# Side chains at a nanobody's interface with CG12780

The target was the CG12780 protein from Sophophora.

Target sequence: MSGYQVPLARVTSSERRGFEVSIDDEPGISLFGFHGRLNEPIVDLGNQTWAADIIGKDKDGRWTYTNRDVELKDGDVLYYWTTVRYNGRDYHRMNQSAGF

Starting nanobody, numbered sequentially rather than by an antibody scheme: QVQLQESGGGLVQPGGSLRLSCAASGGTYRTAGMSWVRQAPGEGREWVSSIRIGFSLKFYADSVKGRFTIARDNVKNTLYLLMDSLKSDDTAVYYCAKHVYSSNGRIKSHWGQGTQVTVSS

Modelled complex:
Amino acid sequence: MSGYQVPLARVTSSERRGFEVSIDDEPGISLFGFHGRLNEPIVDLGNQTWAADIIGKDKDGRWTYTNRDVELKDGDVLYYWTTVRYNGRDYHRMNQSAGF
Amino acid sequence: QVQLQESGGGLVQPGGSLRLSCAASGGTYRTAGMSWVRQAPGEGREWVSSIRIGFSLKFYADSVKGRFTIARDNVKNTLYLLMDSLKSDDTAVYYCAKHVYSSNGRIKSHWGQGTQVTVSS
């Protein structure tokens, strides 16, 4: 039986003023975790710039991490990993990246 | 305020074992994770291992994989590093670090004072 797989996140930015990382809801999700860093791969917890545990959905029904602390430049790369708590168990999607 | 106190260091022979402890005080609210970092004489700090609180994820530097084990006792709020098959290259001051969420979502780290590990024949 295949286990749950954390879905690919949608990574967006509006006018390079911060960014959002989100996934669709589905029955059984109770937490969405995000850990991120700009422009360098994440190799340990001490070099992550941001982390959040999202425990509620946004107004559109999505699980969303919102960052408003950074202005992005052309060529910036977000390195990140995500976690979903699904039916009481935690599942992770490691080693992700997205360009702006 | 978060306070961290390492213990368990000492002098051991190559191939030997040690268990380091890090007692944390000042609460575990909003903790992202904890780490061990070491610094040998005349060198910069080198990350050794981390544990993500709440998800039970454990991470190791390549230089220690298979020899070191990180563990946390949530009841005692104590972080451990079990070190086996020690080598002279493991000689360093070992620091415990606690990574917490700050007010703007950034990670902030708190450091202990360190415990000396010396591996020599």

All structures and binding effects here were computed, and only experiments could confirm them.

## The CDR3 loop

Provided H99L was present, the binder's hold on the target was predicted to loosen. In the parent, the best design so far, H99 rested against L45 and G46 in a target loop. The leucine variant had no reliable bound model, which suggested that a hydrophobic side chain could not simply stand in for the flat, polar ring.

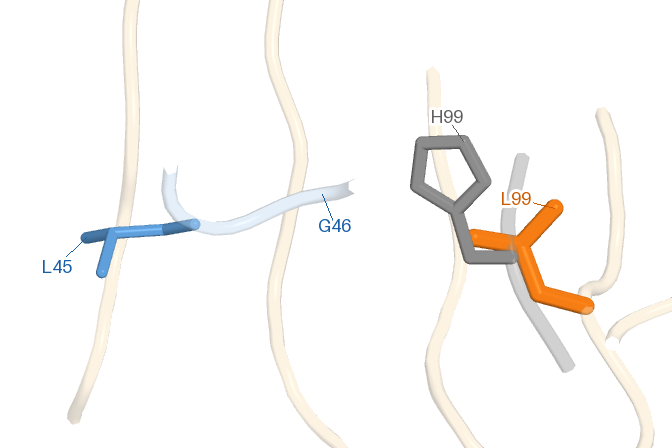
H99L beside target L45 and G46, with the old side chain gray, the new one orange and target residues blue. In every panel, a dashed line is a polar contact in that particular model; the text follows the consensus of the predictions, so the two can differ.

Introducing N104G left predicted binding essentially intact, and the parent was kept. N104 only grazed target D69, while glycine brushed target W50, Y65 and D69. The asparagine side chain therefore seemed to contribute little.

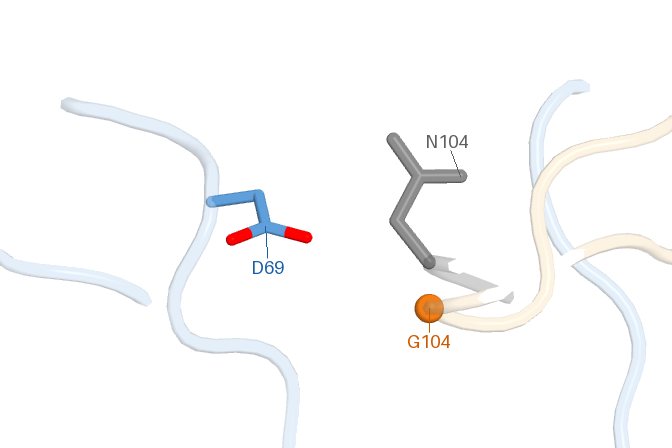
N104G beside target D69.

With R52L, N104G and I107V, modelled binding came out weaker than for the parent. R52, in CDR2, had packed against and hydrogen-bonded to target H35 and formed a salt bridge with target D53. I107 had lain against target Q48, W50 and A51. The variant could not be placed reliably. Since N104G alone was tolerated, suspicion fell on the lost charge at 52 or the shorter side chain at 107.

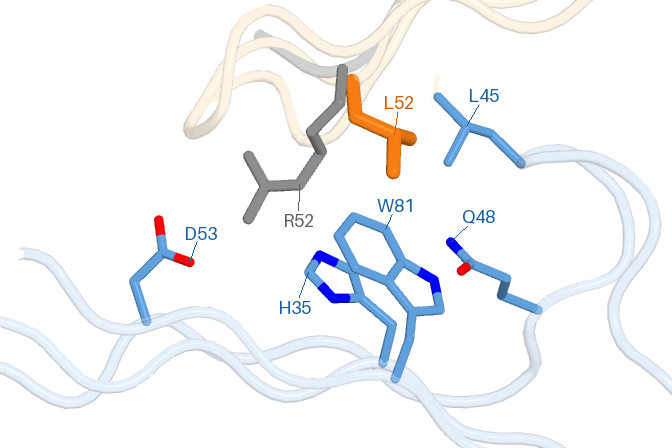
R52L, overlaid on the parent's pose, among target H35, D53 and W81.

Y101V rendered the binder less sticky toward the target in the prediction. The tyrosine had covered target A51 and A52 and hydrogen-bonded to target D53. Alanines leave room for a broad ring to lie along a strand, and valine was probably too short to cover them, although no dependable complex emerged to show this.

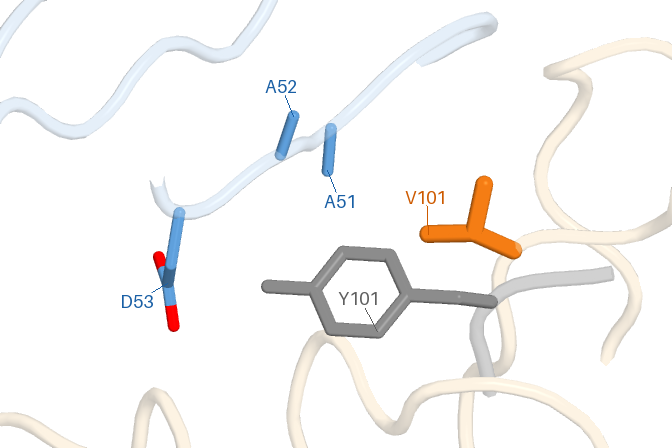
Y101V beside target A51, A52 and D53.

Here is what R106F did to this binder: it lowered predicted affinity. R106 had only skimmed target T49, W50 and D69, yet the variant found no convincing binding position. Lost attraction to the acidic D69 was a possible cause, but such light contacts did not fully explain the result.

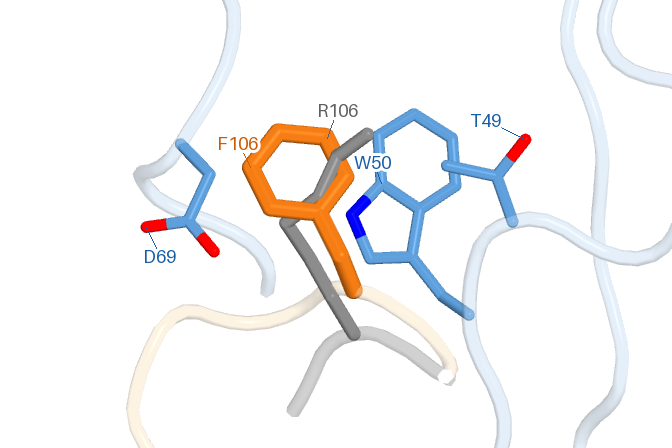
R106F, overlaid on the parent's pose, near target T49, W50 and D69.

## CDR2 position 52 and the neighboring loops

When R52M, F59Y and I107Q were present, the modelled hold loosened. Methionine kept much of arginine's length but could not form its salt bridge to target D53. Tyrosine added a hydroxyl where F59, in CDR2, had met the hydrophobic target residues L45, W81 and M94, and glutamine made position 107 polar. The bound arrangement was uncertain, and no single replacement could be blamed.

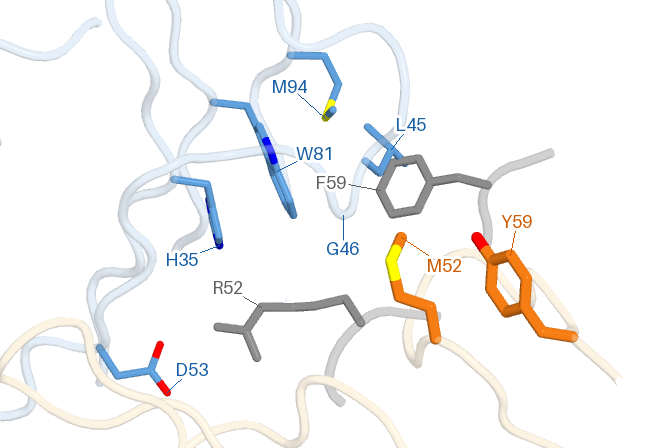
R52M and F59Y among target H35, L45, D53, W81 and M94.

Introducing I51L, H99L and I107W lowered computed binding. I51, in CDR2, had made only glancing contact with target L45. I107 had sat close to the target, its backbone hydrogen-bonded to that of target T49, so tryptophan may have crowded it. No trustworthy model was available to check, and H99L had already been unfavorable alone.

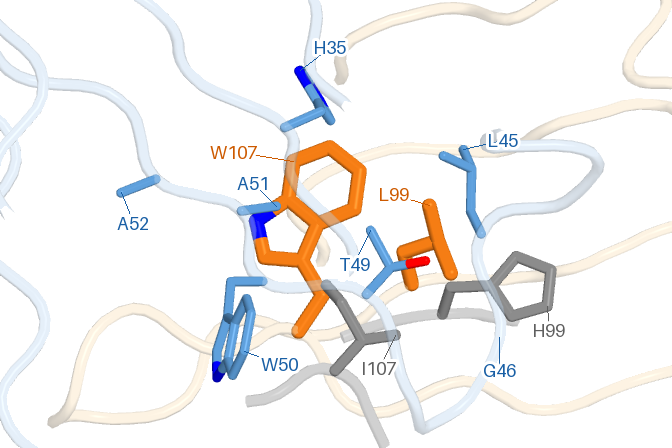
I107W and H99L near target L45, G46, T49, W50 and A51.

With R52D, predicted binding came out weaker than for the parent, and the binder had no well-defined position. Aspartate put a negative charge where arginine had paired with target D53, plausibly turning attraction into repulsion.

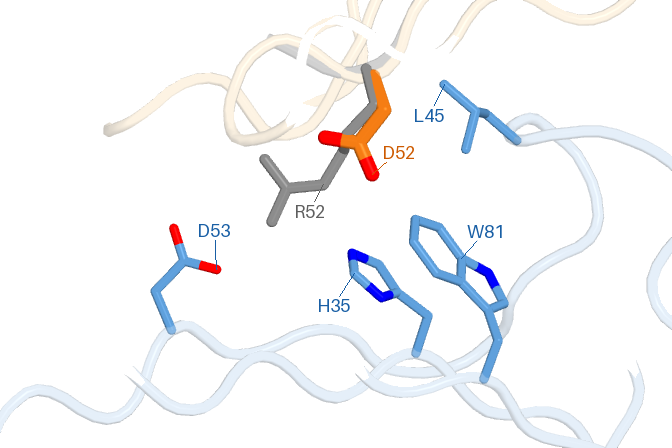
R52D, overlaid on the parent's pose, near target H35 and D53.

Together, S35R, R52H and G105P made the modelled binder less sticky. S35, in CDR1, had brushed target L45, and G105, in CDR3, had brushed target T49, W50 and A51. Arginine added bulk, proline restricted the backbone, and the shorter, mostly neutral histidine was unlikely to keep the salt bridge to target D53. Any of these could have accounted for the lack of a credible complex.

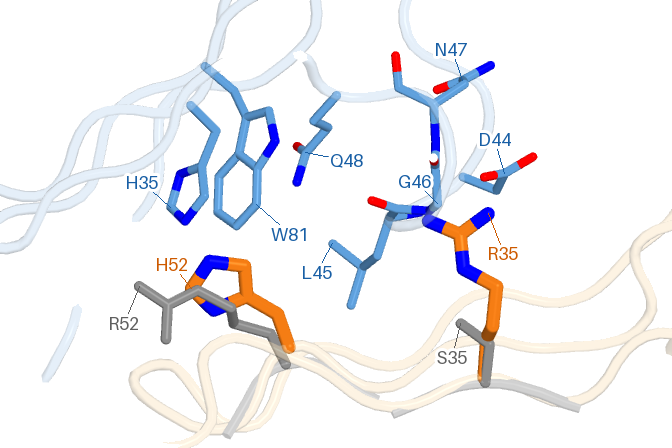
R52H and S35R, overlaid on the parent's pose, near target H35, L45 and W81.

The effect of R52S was to lower predicted affinity, with no clear bound structure. Serine can form hydrogen bonds, but it lacked the charge and probably the reach that arginine had used at target H35 and D53.

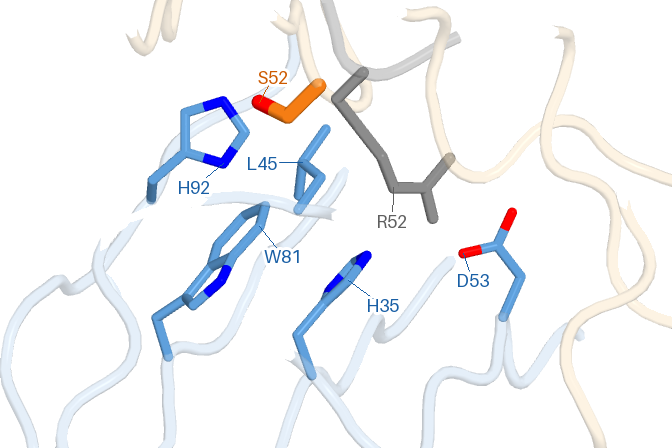
R52S near target H35, D53 and W81.

Provided R52F was present, the hold was expected to loosen. A phenyl ring could in principle have packed against target H35, but no reliable arrangement appeared. Acidic, small polar and aromatic residues had now each fared worse here, suggesting that the site favored arginine's combination of length, hydrogen bonding and positive charge.

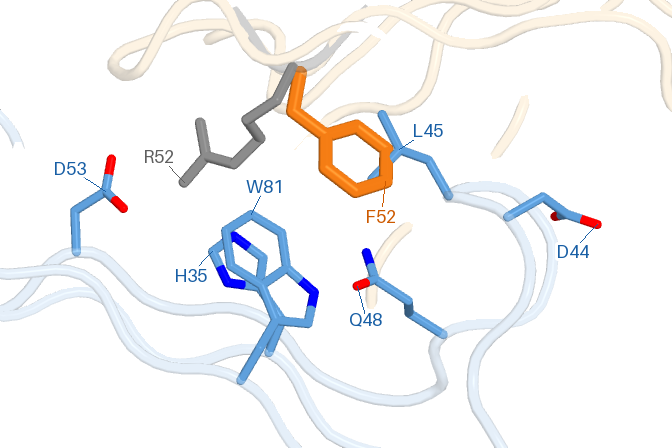
R52F, overlaid on the parent's pose, near target H35, D53 and W81.

## CDR3 along the target strand from T49 to D53

Introducing R106S lowered predicted binding. Arginine's faint contacts with target T49, W50 and D69 gave way to an uncertain complex. Because small serine and bulky phenylalanine both did worse in this parent, crowding alone was an unlikely explanation.

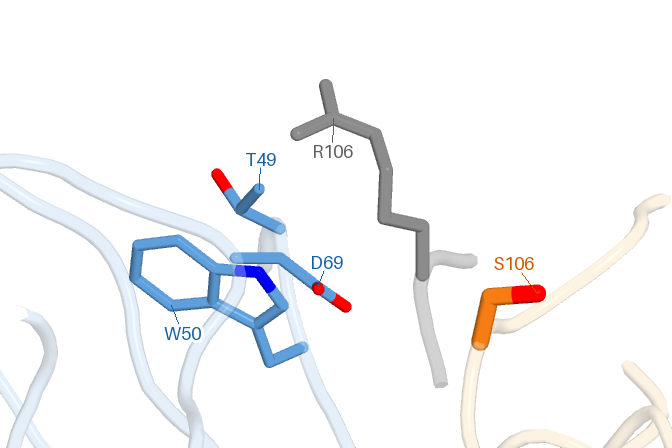
R106S near target T49, W50 and D69.

With Y101F, computed binding came out stronger, and this variant became the parent. The ring stayed on target A51 and A52 and now packed against target D53 instead of hydrogen-bonding to it. Set beside Y101V, this implied that the ring mattered and the hydroxyl did not help. A polar group must shed water to enter an interface, and its hydrogen bond does not always repay that cost.

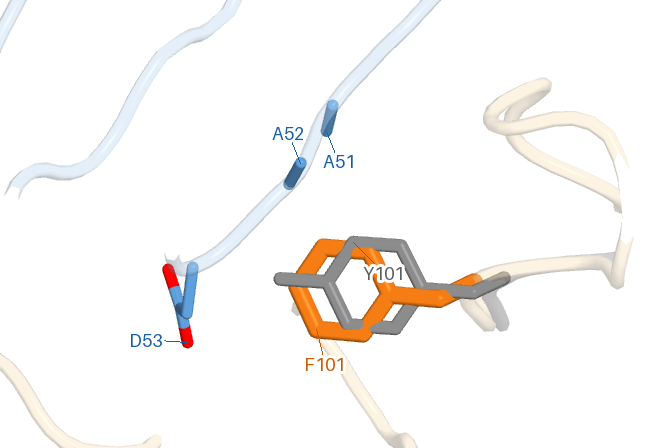
Y101F beside target A51, A52 and D53.

## CDR2 position 50 and the surrounding loops

S50Y rendered the binder far stickier in the prediction and was carried forward. Serine had met only target L45, whereas tyrosine lay against target L45, G46 and W81, probably filling underused space between the target's loop and strand.

Other contacts shifted too. Binder R30 gained a salt bridge to target D53, framework W47 reached target L45, and binder F55 exchanged target H92 for G33. Binder L57 left target W81, and binder H99 left target L45. The large gain may therefore have reflected a resettled interface as well as the ring itself.

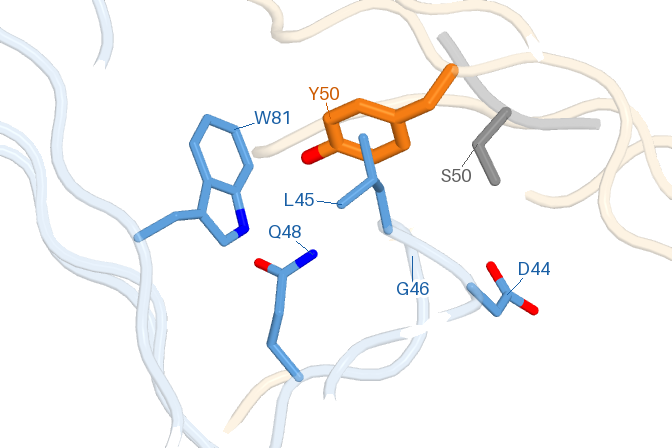
S50Y among target L45, G46 and W81.

Here is what Y29F, A32M and Y50F did together: they raised predicted affinity, and all three entered the parent. In CDR1, position 29 had no lasting target contact before or after, while M32 reached target Q48, which alanine had not. F50 kept the tyrosine's contacts with target L45, G46 and W81, so that packing needed no hydroxyl. The gain came despite the loss of a salt bridge between binder R106 and target D69, and could not be assigned to any one replacement.

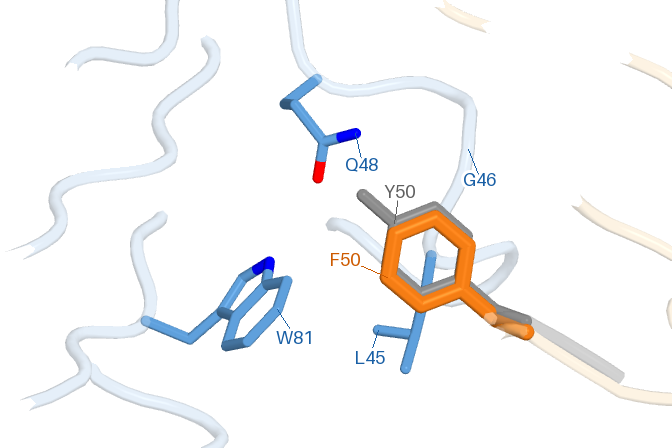
Y50F among target L45, G46, Q48 and W81.

When R106P was present, the predicted hold stayed about the same, so the parent kept arginine. R106 now only grazed target T49 and W50. Proline packed against T49, and binder M32 gained contact with target A51. Position 106 may have tolerated this change because its link to target D69 was already gone, or because proline suited the loop better than phenylalanine or serine had.

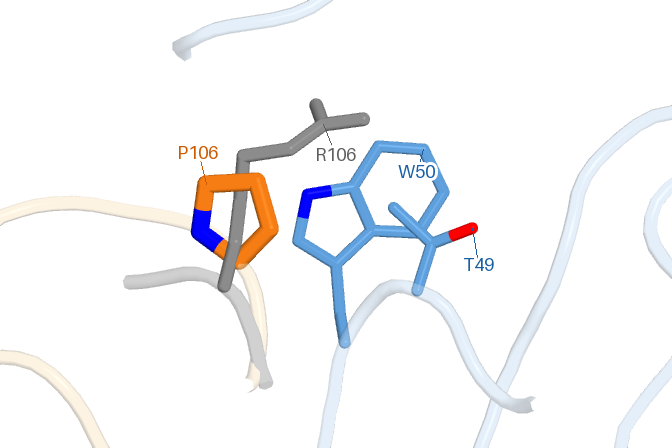
R106P beside target T49 and W50.

Introducing R30H, F50L and G105I sharply lowered computed binding and left no dependable complex. Histidine was unlikely to preserve R30's salt bridge to target D53, and leucine removed the ring from target L45, G46 and W81. Isoleucine added bulk where glycine had skimmed target T49 and W50. Their separate costs remained unknown.

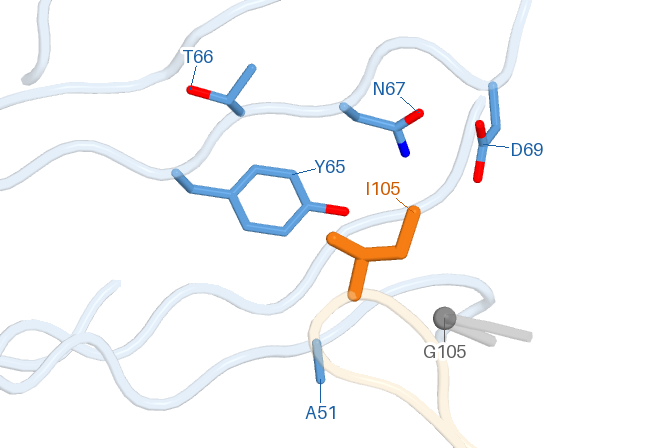
G105I near target A51, Y65, T66, N67 and D69.

With F50E, predicted binding came out far weaker than for the parent. Glutamate put a charge where the ring had packed against target L45, G46 and W81, and the binder could no longer be placed with confidence. Losing that packing and forcing a carboxylate toward a hydrophobic patch were the likely costs.

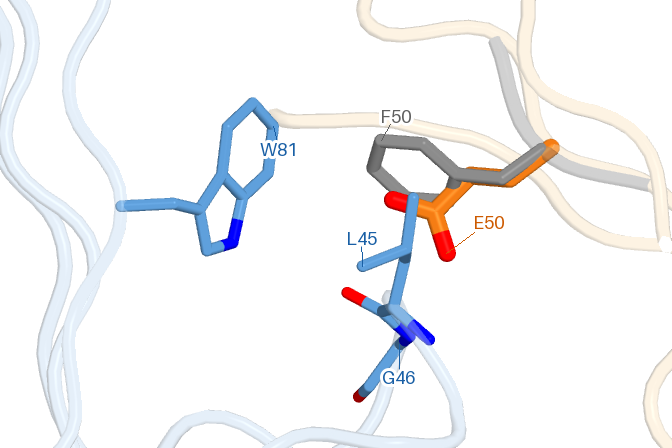
F50E, overlaid on the parent's pose, beside target L45, G46 and W81.

F50S, G54S and R106P rendered the modelled binder far less sticky, and the parent stood. S50 retained target L45 but lost G46 and W81. S54 kept glycine's backbone hydrogen bond to target R85, and P106 rested on target T49. Binder W47 lost target L45 while binder M32 gained it, binder F55 moved from target G33 and V84 to H92, and binder L57 returned to target W81. This undid much of the shift seen with S50Y, making F50S the likeliest cause, though G54S was never tested alone.

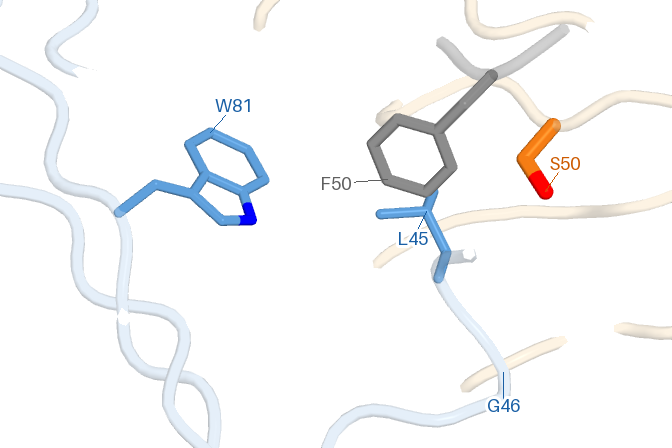
F50S beside target L45, G46 and W81.

## The whole interface

The best design carried Y29F, A32M, S50F and Y101F relative to the start. It had a confidently modelled interface and was predicted to bind far better.

Its sequence: QVQLQESGGGLVQPGGSLRLSCAASGGTFRTMGMSWVRQAPGEGREWVSFIRIGFSLKFYADSVKGRFTIARDNVKNTLYLLMDSLKSDDTAVYYCAKHVFSSNGRIKSHWGQGTQVTVSS

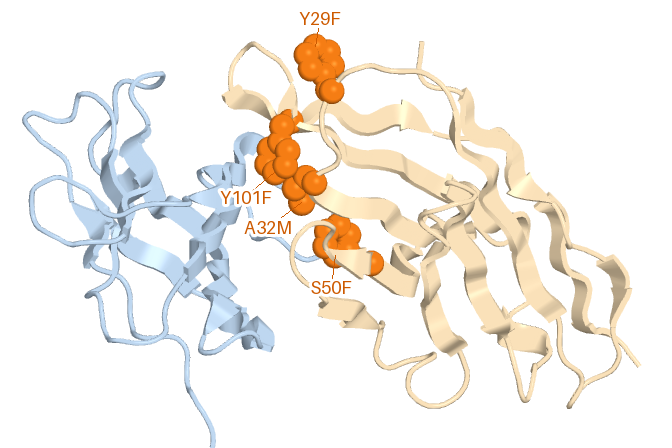
The final complex, with the target pale blue, the binder pale orange and the side chains that differ from the start as orange spheres.

The predictions favored an aromatic ring at binder position 50, against target L45, G46 and W81, and phenylalanine at 101, over target A51 and A52. They favored arginine at 52, engaging target H35 and D53, with binder R30 also pairing with D53. At 99 they preferred histidine to leucine, and in the final model it hydrogen-bonded to the backbone of target G46.

Other contacts were retained without being tested singly. Binder W47 lay on target D44 and L45, and binder M32 on target Q48. The hydrophobic F55, L57 and F59 of CDR2 covered a target surface that included L31, W81, T83 and H92. Backbone hydrogen bonds tied binder G54, S56 and I107 to target R85, D90 and T49, respectively.

The predictions tolerated glycine at 104 and, in a later parent, proline at 106, although phenylalanine and serine at 106 had been unfavorable in the starting design. Above all, they argued against giving up R52, shrinking the ring at 101 to valine, or placing a small polar or acidic side chain at 50.